# Fitting a nanobody to the YafQ toxin

How can one binder suit a surface where oily side chains lie among lysines and glutamates? It must cover the hydrocarbon without stranding the charges away from water or a partner. That is the problem posed by this site, built of helices and strands, on a bacterial YafQ family addiction module toxin.

Target sequence: MLKPVNTKQFEKDFKLSVKRGKNTSKLKRVIVMLVNEEVLAPRYNDHKLSGIFKLRRECHIEPDWLLIYKIEEEVIIFERTGSHSDLFK

Starting nanobody: DVQLVESGGGLVQPGGSLRLSCAASGFTLSSYTMGWFRQAPGKEREFIGAITYLVDMIFYAISEKGRFTISRDNSKNTLYLQMNSLRPEDTAVYYCAKIEVNERRGYRPIIYWGQGTLVTVSS

The two are predicted to dock like this:
């Protein structure tokens, strides 16, 4: 099992998701699976990122609701969440 | 000046219960991931579980249900570990931890430790 932590930017992203009425139970469910090192179902499209997000992974809570995270030293770091346009401009 | 002071350790018989406390100062405990760890003699420090900021979720590394319960009291800036059905194997120094990310150094994890409190489970 991994040790979960959030970045400051993830906290801002999460608050924005709440303000926009997103179903936070969906995000929490994915976080639980990742912290417990469960293999995500194919619909989550969990995969590695490149470029500026090298060494990070992305999964889809919904088709246009992303979660960007990094695993390092048995810690899982939640870095960003939100739409493609919010995260990649 | 982050400080974490654990208390509530002591000698207990097998099957007994203890509640550990971790008083935090220098920061608001509810704004960070807080964790419990333990270190038995001659062993590596072991992760017990954590309570997360914002999403307010609790995770346990120990897969056994219900023996250990993590909670916090935000009005007292205090983290708790309730331990039930204690066994000799639970004998260890128990540490509270603040877990965060150093965003200036490539988002590397940083763990701030308390001094520890000794729990001895002896028949």
């Amino acid at each position: 099992m991994l040790k979960p932590v959030n970045t400051k930017q993830f906290e801002k992203d999460f608050k924005l998701s709440v303000k926009r009425g997103k179903n936070t139970s969906k995000l929490k469910r994915v976080i639980v699976m990742l912290v417990n090192e469960e293999v995500l179902a194919p619909r989550y499209n969990d995969h590695k990122l490149s470029g500026i997000f090298k060494l990070r992974r992305e999964c889809h809570i919904e088709p246009d609701w992303l979660l960007i995270y990094k695993i390092e030293e048995e810690v899982i770091i939640f870095e960003r969440t939100g739409s493609h346009s919010d995260l990649f401009k | 000046d982050v400080q974490l002071v654990e208390s509530g350790g002591g000698l207990v018989q097998p099957g007994g219960s203890l509640r550990l406390s971790c008083a935090a100062s220098g920061f608001t405990l509810s704004s960070y991931t807080m964790g419990w760890f333990r270190q038995a003699p001659g062993k590596e420090r072991e992760f017990i579980g954590a309570i997360t900021y914002l999403v307010d979720m609790i995770f346990y590394a120990i897969s056994e249900k219900g023996r250990f319960t993590i909670s916090r009291d935000n009005s007292k800036n205090t983290l708790y570990l309730q331990m039930n059905s204690l066994r000799p194997e639970d004998t260890a120094v128990y540490y509270c931890a603040k877990i965060e990310v150093n965003e200036r150094r490539g988002y590397r994890p940083i763990i701030y430790w308390g001094q520890g409190t000794l729990v001895t489970v002896s028949s």

Residues are numbered sequentially along each chain, not by an antibody scheme. All structures, and all verdicts on whether binding grows, fades or holds, are computed rather than measured. Each variant is made from and compared with the current lead, the best design so far.

## The CDR2 and CDR3 loops

Q: In the starting binder, Val55 touches the target's Phe14 and Lys28, Gly106 makes a backbone hydrogen bond to Lys70, and Pro109 rests on Val75. What follows from V55N, G106L and P109A together?

A: They are expected to hurt. Leu106 and Ala109 keep the old contacts, but Asn55 loses Lys28, and binder Thr33 loses its hydrogen bond to the backbone of target Pro4. A polar amide may suit the surface around Phe14 poorly, though no substitution is isolated here.

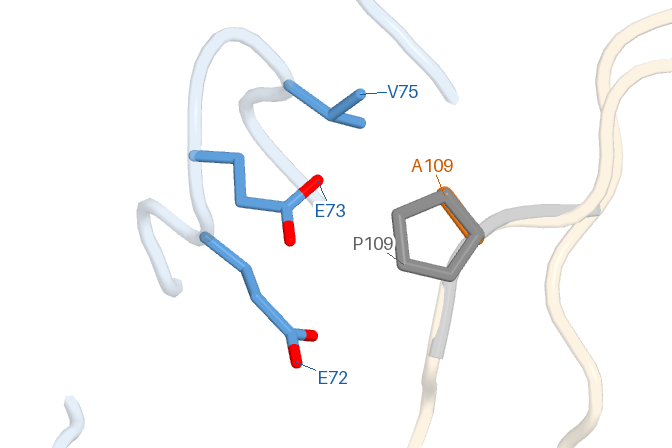
P109A beside target Glu72, Glu73 and Val75, with the old side chain gray, the new one orange and target residues blue. Each close-up shows one of several predicted models, with close polar atoms joined by dashes; the text follows the consensus of the predictions, so the two can differ.

Q: Binder Leu54 lies against Glu11 and Phe14 on a target helix. What does L54P do?

A: It is superior by the score and becomes the current lead. Proline keeps both contacts and adds target Asn6, while neighbouring Val55 reaches target Phe10 and Ile31. The compact ring restricts the backbone and may settle CDR2 closer to the helices.

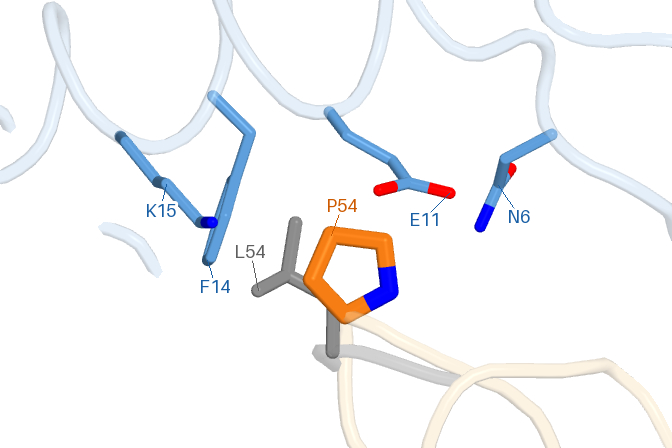
L54P among target Asn6, Glu11, Phe14 and Lys15.

Q: Binder Thr33 bonds to the target's Pro4 backbone, Tyr107 touches Thr7 and Glu79 and bonds through its backbone to Lys70, and Pro109 meets Val75. How do T33N, Y107Q and P109N fare?

A: The variant is far inferior by the score, and the binder cannot be placed reliably. Trading two rings for flexible amides may cost CDR3 its shape, but no contacts are available to confirm this.

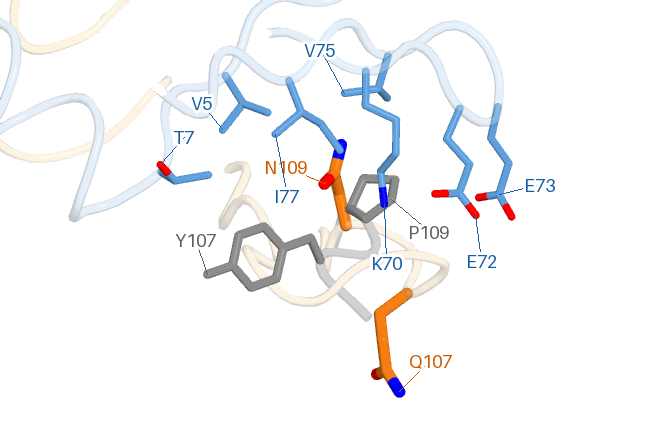
Y107Q and P109N, laid onto the earlier design's pose, near target Thr7, Lys70 and Val75.

Q: Binder Tyr53 touches the target's Glu11 and Pro54 meets Asn6, Glu11 and Phe14, while the backbones of Tyr53 and Gly106 bond to target Asn6 and Lys70, respectively. What about Y53K, P54I and G106Q?

A: This combination is expected to hurt. Lys53 forms a salt bridge with Glu11 but loses the Asn6 bond, Ile54 exchanges Phe14 for Phe10, and Gln106 keeps its bond. The new charge pair apparently cannot offset the other changes.

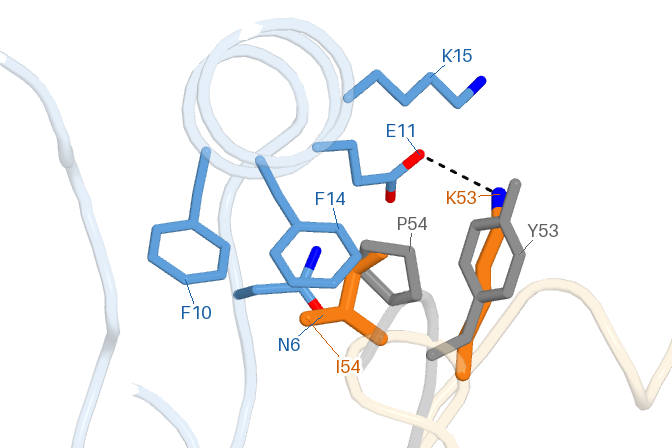
P54I and Y53K near target Asn6, Phe10, Glu11 and Phe14.

## Along the target's helices

Q: Binder Met57 lies on target Lys28 and Ile31. Does M57L matter?

A: Yes, it is inferior by the score. Leucine keeps both partners and adds target Val32, and binder Tyr53 gains a hydrogen bond to target Lys15. The contacts do not explain the decline.

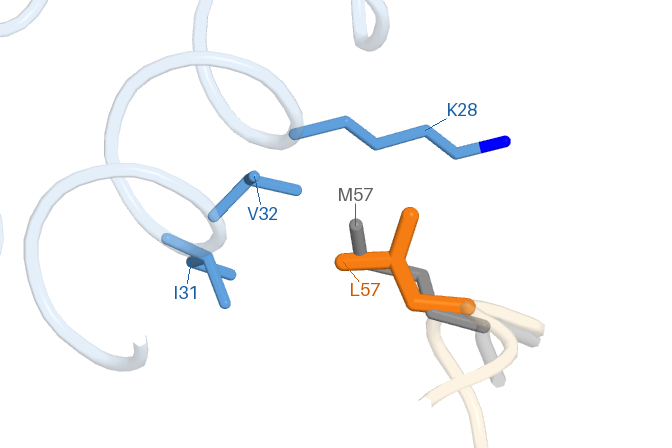
M57L against target Lys28, Ile31 and Val32.

Q: Binder Pro54 sits among target Asn6, Glu11 and Phe14. What happens with an aromatic ring there, in P54Y?

A: The substitution is expected to hurt. Tyrosine reaches target Lys15 but leaves Asn6, and binder Val55 loses its packing against Phe10, Lys28 and Ile31. The larger residue probably shifts its neighbour off the helices.

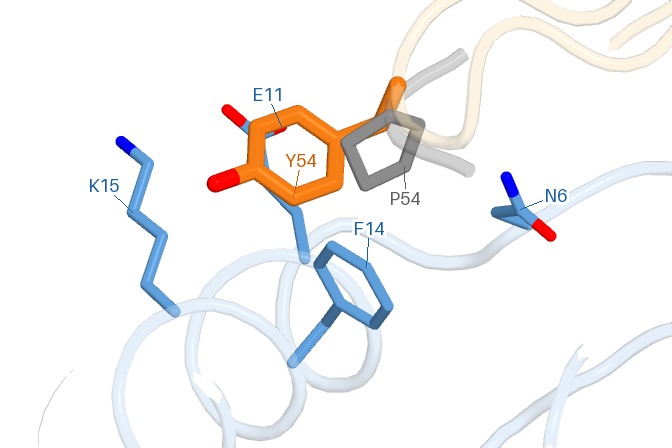
P54Y beside target Asn6, Glu11, Phe14 and Lys15.

Q: Binder Ser31 only grazes the target's Glu11, Pro54 has its usual three partners, and Pro109 touches Val75. Where do S31Y, P54L and P109F lead?

A: To a design far inferior by the score, with no dependable binding geometry. Undoing the earlier gain at 54 plausibly contributes, but the two new aromatic rings and the loss of Pro109 may also matter.

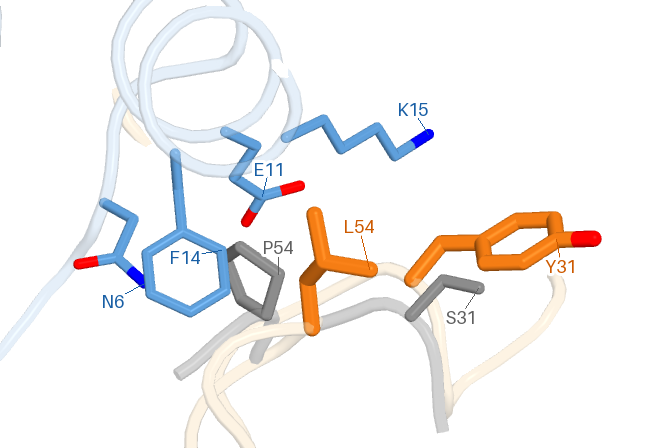
P54L and S31Y near target Asn6, Glu11, Phe14 and Lys15.

Q: One target partner of binder Pro54 is the acidic Glu11. What does P54K bring?

A: It is expected to hurt greatly. Lys54 touches Glu11 without forming a salt bridge, leaves Asn6 and Phe14, and sits near target Lys15. Binder Tyr53 also loses its bond to Asn6. Repulsion between the lysines likely compounds the lost packing.

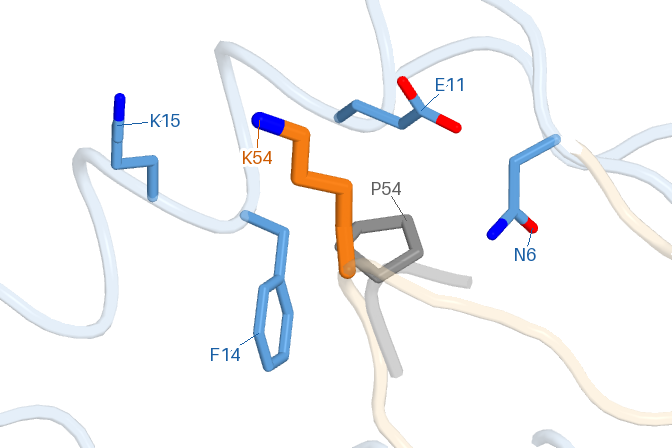
P54K with target Asn6, Glu11, Phe14 and Lys15.

## The strands and their border with the helices

Q: Binder Pro54 rests on the target's Asn6, Glu11 and Phe14, Glu100 brushes Val5, and Tyr107 meets Thr7, Lys70 and Glu79. What comes of P54L, E100D and Y107G?

A: By the score the result is far inferior, and its position on the target is uncertain. Glycine removes a whole side chain and may loosen CDR3 just as CDR2 loses its proline, but the effects cannot be separated.

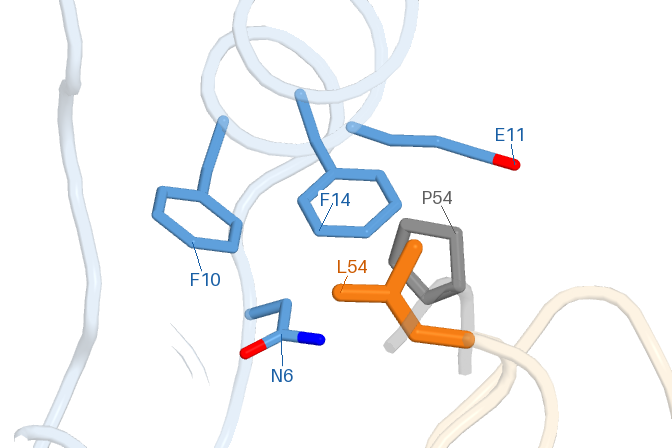
P54L near target Asn6, Phe10, Glu11 and Phe14.

Q: Binder Asp56 skims the target's Lys28, Val101 covers Val5 and Ile77, and Gly106 bonds to Lys70. How do D56E, V101L and G106P turn out?

A: Together they are expected to hurt badly. Glu56 gains a backbone bond to Lys28, but Leu101 trades Ile77 for Thr7, and Pro106 touches Ile77 while losing the Lys70 bond. Binder Phe37, Ile99 and Glu103 also lose interactions, suggesting that CDR3 sits differently along the strands.

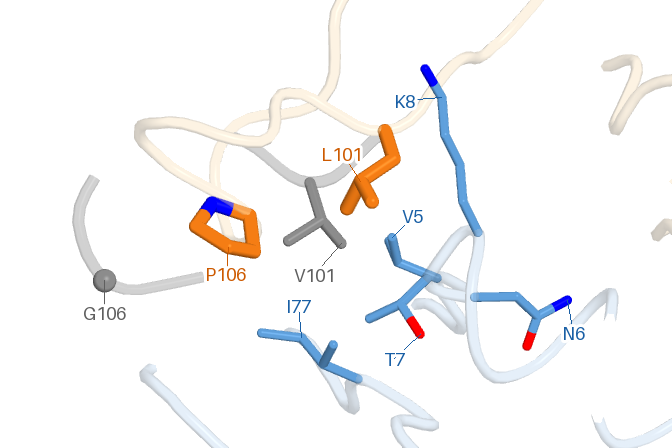
V101L and G106P beside target Val5, Thr7 and Ile77.

Q: Binder Thr33, in CDR1, hydrogen-bonds to the backbone of target Pro4. What is the effect of T33W?

A: The variant is far inferior by the score. Tryptophan touches target Pro4, Val5, Asn6 and Phe78 and bonds to Asn6, yet binder Thr52, Pro54 and Gly106 lose their holds on Pro4, Asn6 and Lys70, respectively. The ring may act as a wedge, gaining contacts at the expense of both other loops.

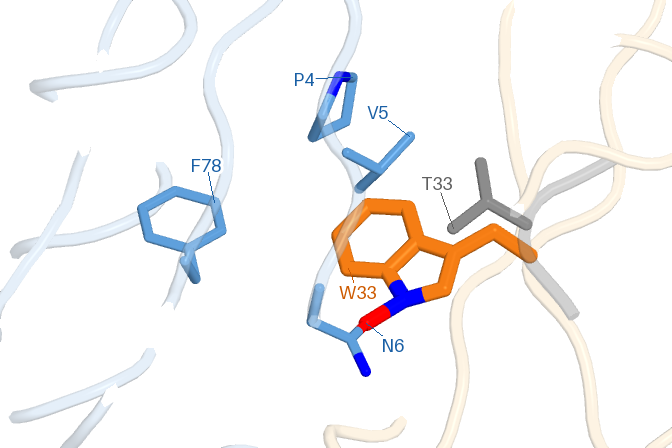
T33W against target Pro4, Val5, Asn6 and Phe78.

Q: Binder Val55 nestles among target Phe10, Phe14, Lys28 and Ile31. How does V55W compare?

A: It is about level by the score, so the current lead stays. Trp55 gives up Phe10 and adds target Thr24 and Leu27, while binder Pro54 loses Asn6 and Glu11. The gains and losses seem to cancel.

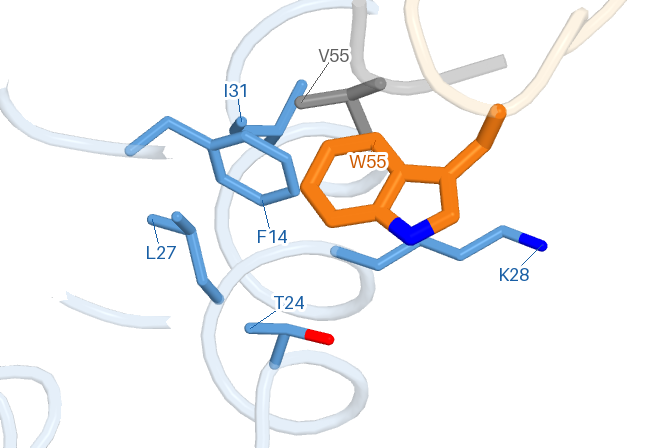
V55W, with the old binder laid onto the new pose, near target Phe14, Thr24, Leu27, Lys28 and Ile31.

## Around Val5 and Glu79 of the target

Q: Binder Phe59 contacts the target's Met1, Pro4, Val32 and Val35, Ile99 covers Val5, and Tyr107 meets Thr7, Lys70 and Glu79. What do F59H, I99E and Y107R do?

A: They are expected to hurt severely, and no trustworthy arrangement of the complex emerges. Setting polar or charged groups against hydrocarbon at 59 and 99 is a plausible cause, although Arg107 could share the blame.

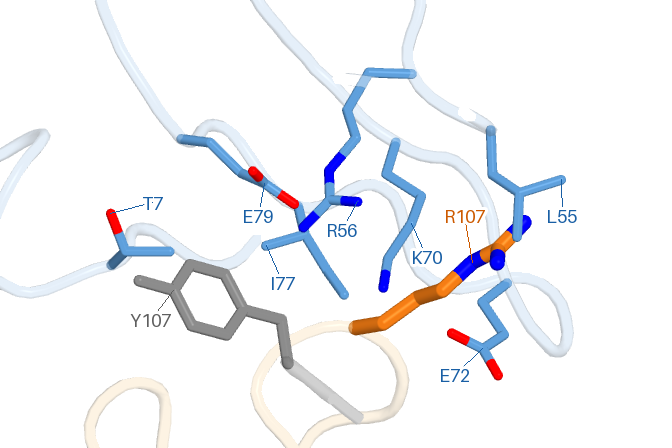
Y107R, laid onto the earlier design's pose, near target Thr7, Arg56, Lys70 and Glu79.

Q: Binder Pro54 still touches the target's Asn6, Glu11 and Phe14, and Tyr107 its Thr7, Lys70 and Glu79, while Ile111 has no steady partner. What of P54V, Y107S and I111Y?

A: Little change is expected, and none is carried forward. Val54 swaps Asn6 for Lys15, Ser107 hydrogen-bonds to Glu79, and Tyr111 reaches target Lys3. These CDR3 gains may balance the packing that binder Val55 loses on Lys28 and Ile31.

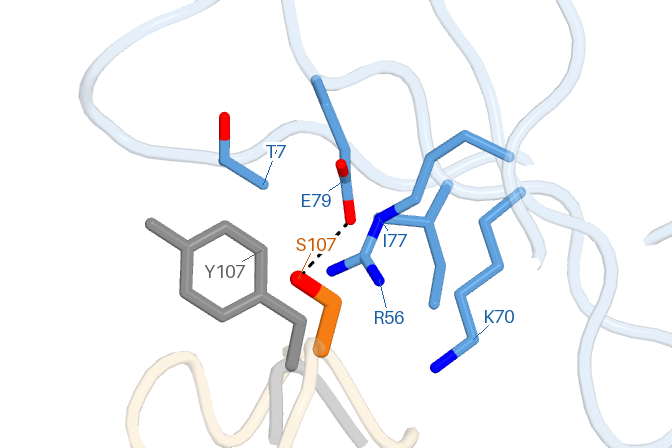
Y107S beside target Thr7, Arg56, Lys70, Ile77 and Glu79.

Q: Binder Glu100 makes only glancing contact with target Val5. What does E100D do alone?

A: It is expected to help, and joins L54P in the current lead. Asp100 still hardly meets Val5. Elsewhere, binder Tyr53 bonds to target Lys15, Pro109 adds Glu72 and Ile77, and Ile99 leaves Val5. The shorter acid may reshape CDR3, since its own contacts explain nothing.

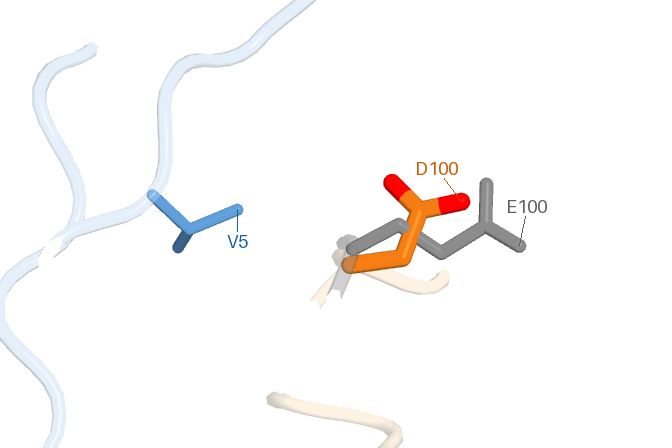
E100D near target Val5.

Q: Binder Ser31 now has no steady partner, Met57 touches the target's Lys28 and Ile31, and Tyr107 its Thr7 and Glu79. How do S31T, M57L and Y107N fare?

A: The variant is superior by the score, and all three substitutions are kept. Asn107 retains both partners and adds a hydrogen bond to Glu79, Leu57 keeps methionine's contacts, and Thr31 grazes target Lys8 and Glu11. Binder Ala50 gains Pro4 and Ile99 regains Val5, while the losses include Thr33's bond to Pro4. Since M57L alone is inferior in an earlier lead, the Glu79 bond is an attractive explanation, but no variant isolates it.

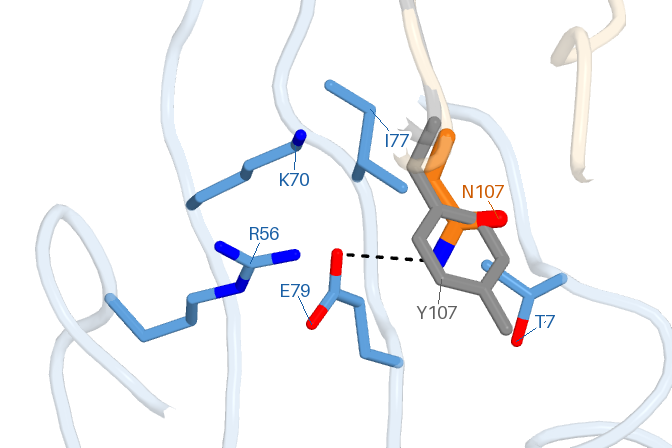
Y107N beside target Thr7, Arg56, Lys70, Ile77 and Glu79.

## The whole interface

The best design carries S31T, L54P, M57L, E100D and Y107N. It is far superior to the start by the score, and its interface is predicted with confidence.

Final sequence: DVQLVESGGGLVQPGGSLRLSCAASGFTLSTYTMGWFRQAPGKEREFIGAITYPVDLIFYAISEKGRFTISRDNSKNTLYLQMNSLRPEDTAVYYCAKIDVNERRGNRPIIYWGQGTLVTVSS

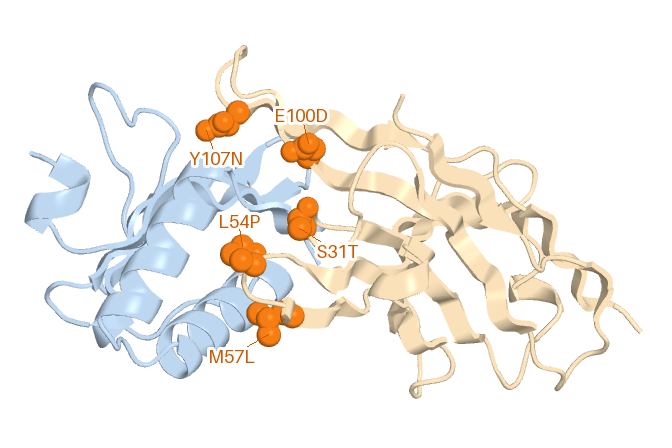
The final complex, with the target pale blue, the binder pale orange and side chains that differ from the start as orange spheres.

What, then, does this target want? Against its helices, the predictions favor a hydrophobic CDR2. Proline does best at binder position 54, against target Asn6, Phe10, Glu11 and Phe14. Valine suits 55, where tryptophan is tolerated, a nonpolar chain at 57 covers Lys28 and Ile31, and Phe59 fills the patch around target Pro4 and Val32.

Along the strands, the favored design keeps binder Thr33 small, Phe37 and Phe47 on target Lys3, and Ile99 and Val101 over Val5. At the polar edge, it pairs the backbone of binder Gly106 with target Lys70, Asn107 with Glu79 and Arg108 with Glu73, with Pro109 on Val75 and aspartate at binder position 100.

The predictions argue against lysine or tyrosine at 54 and tryptophan at 33. Less certainly, because the substitutions come in groups, they discourage polar residues at 55, 59 and 99, proline at 106 and replacing Pro109. Above all, they favor side chains that fit without dislodging their neighbours.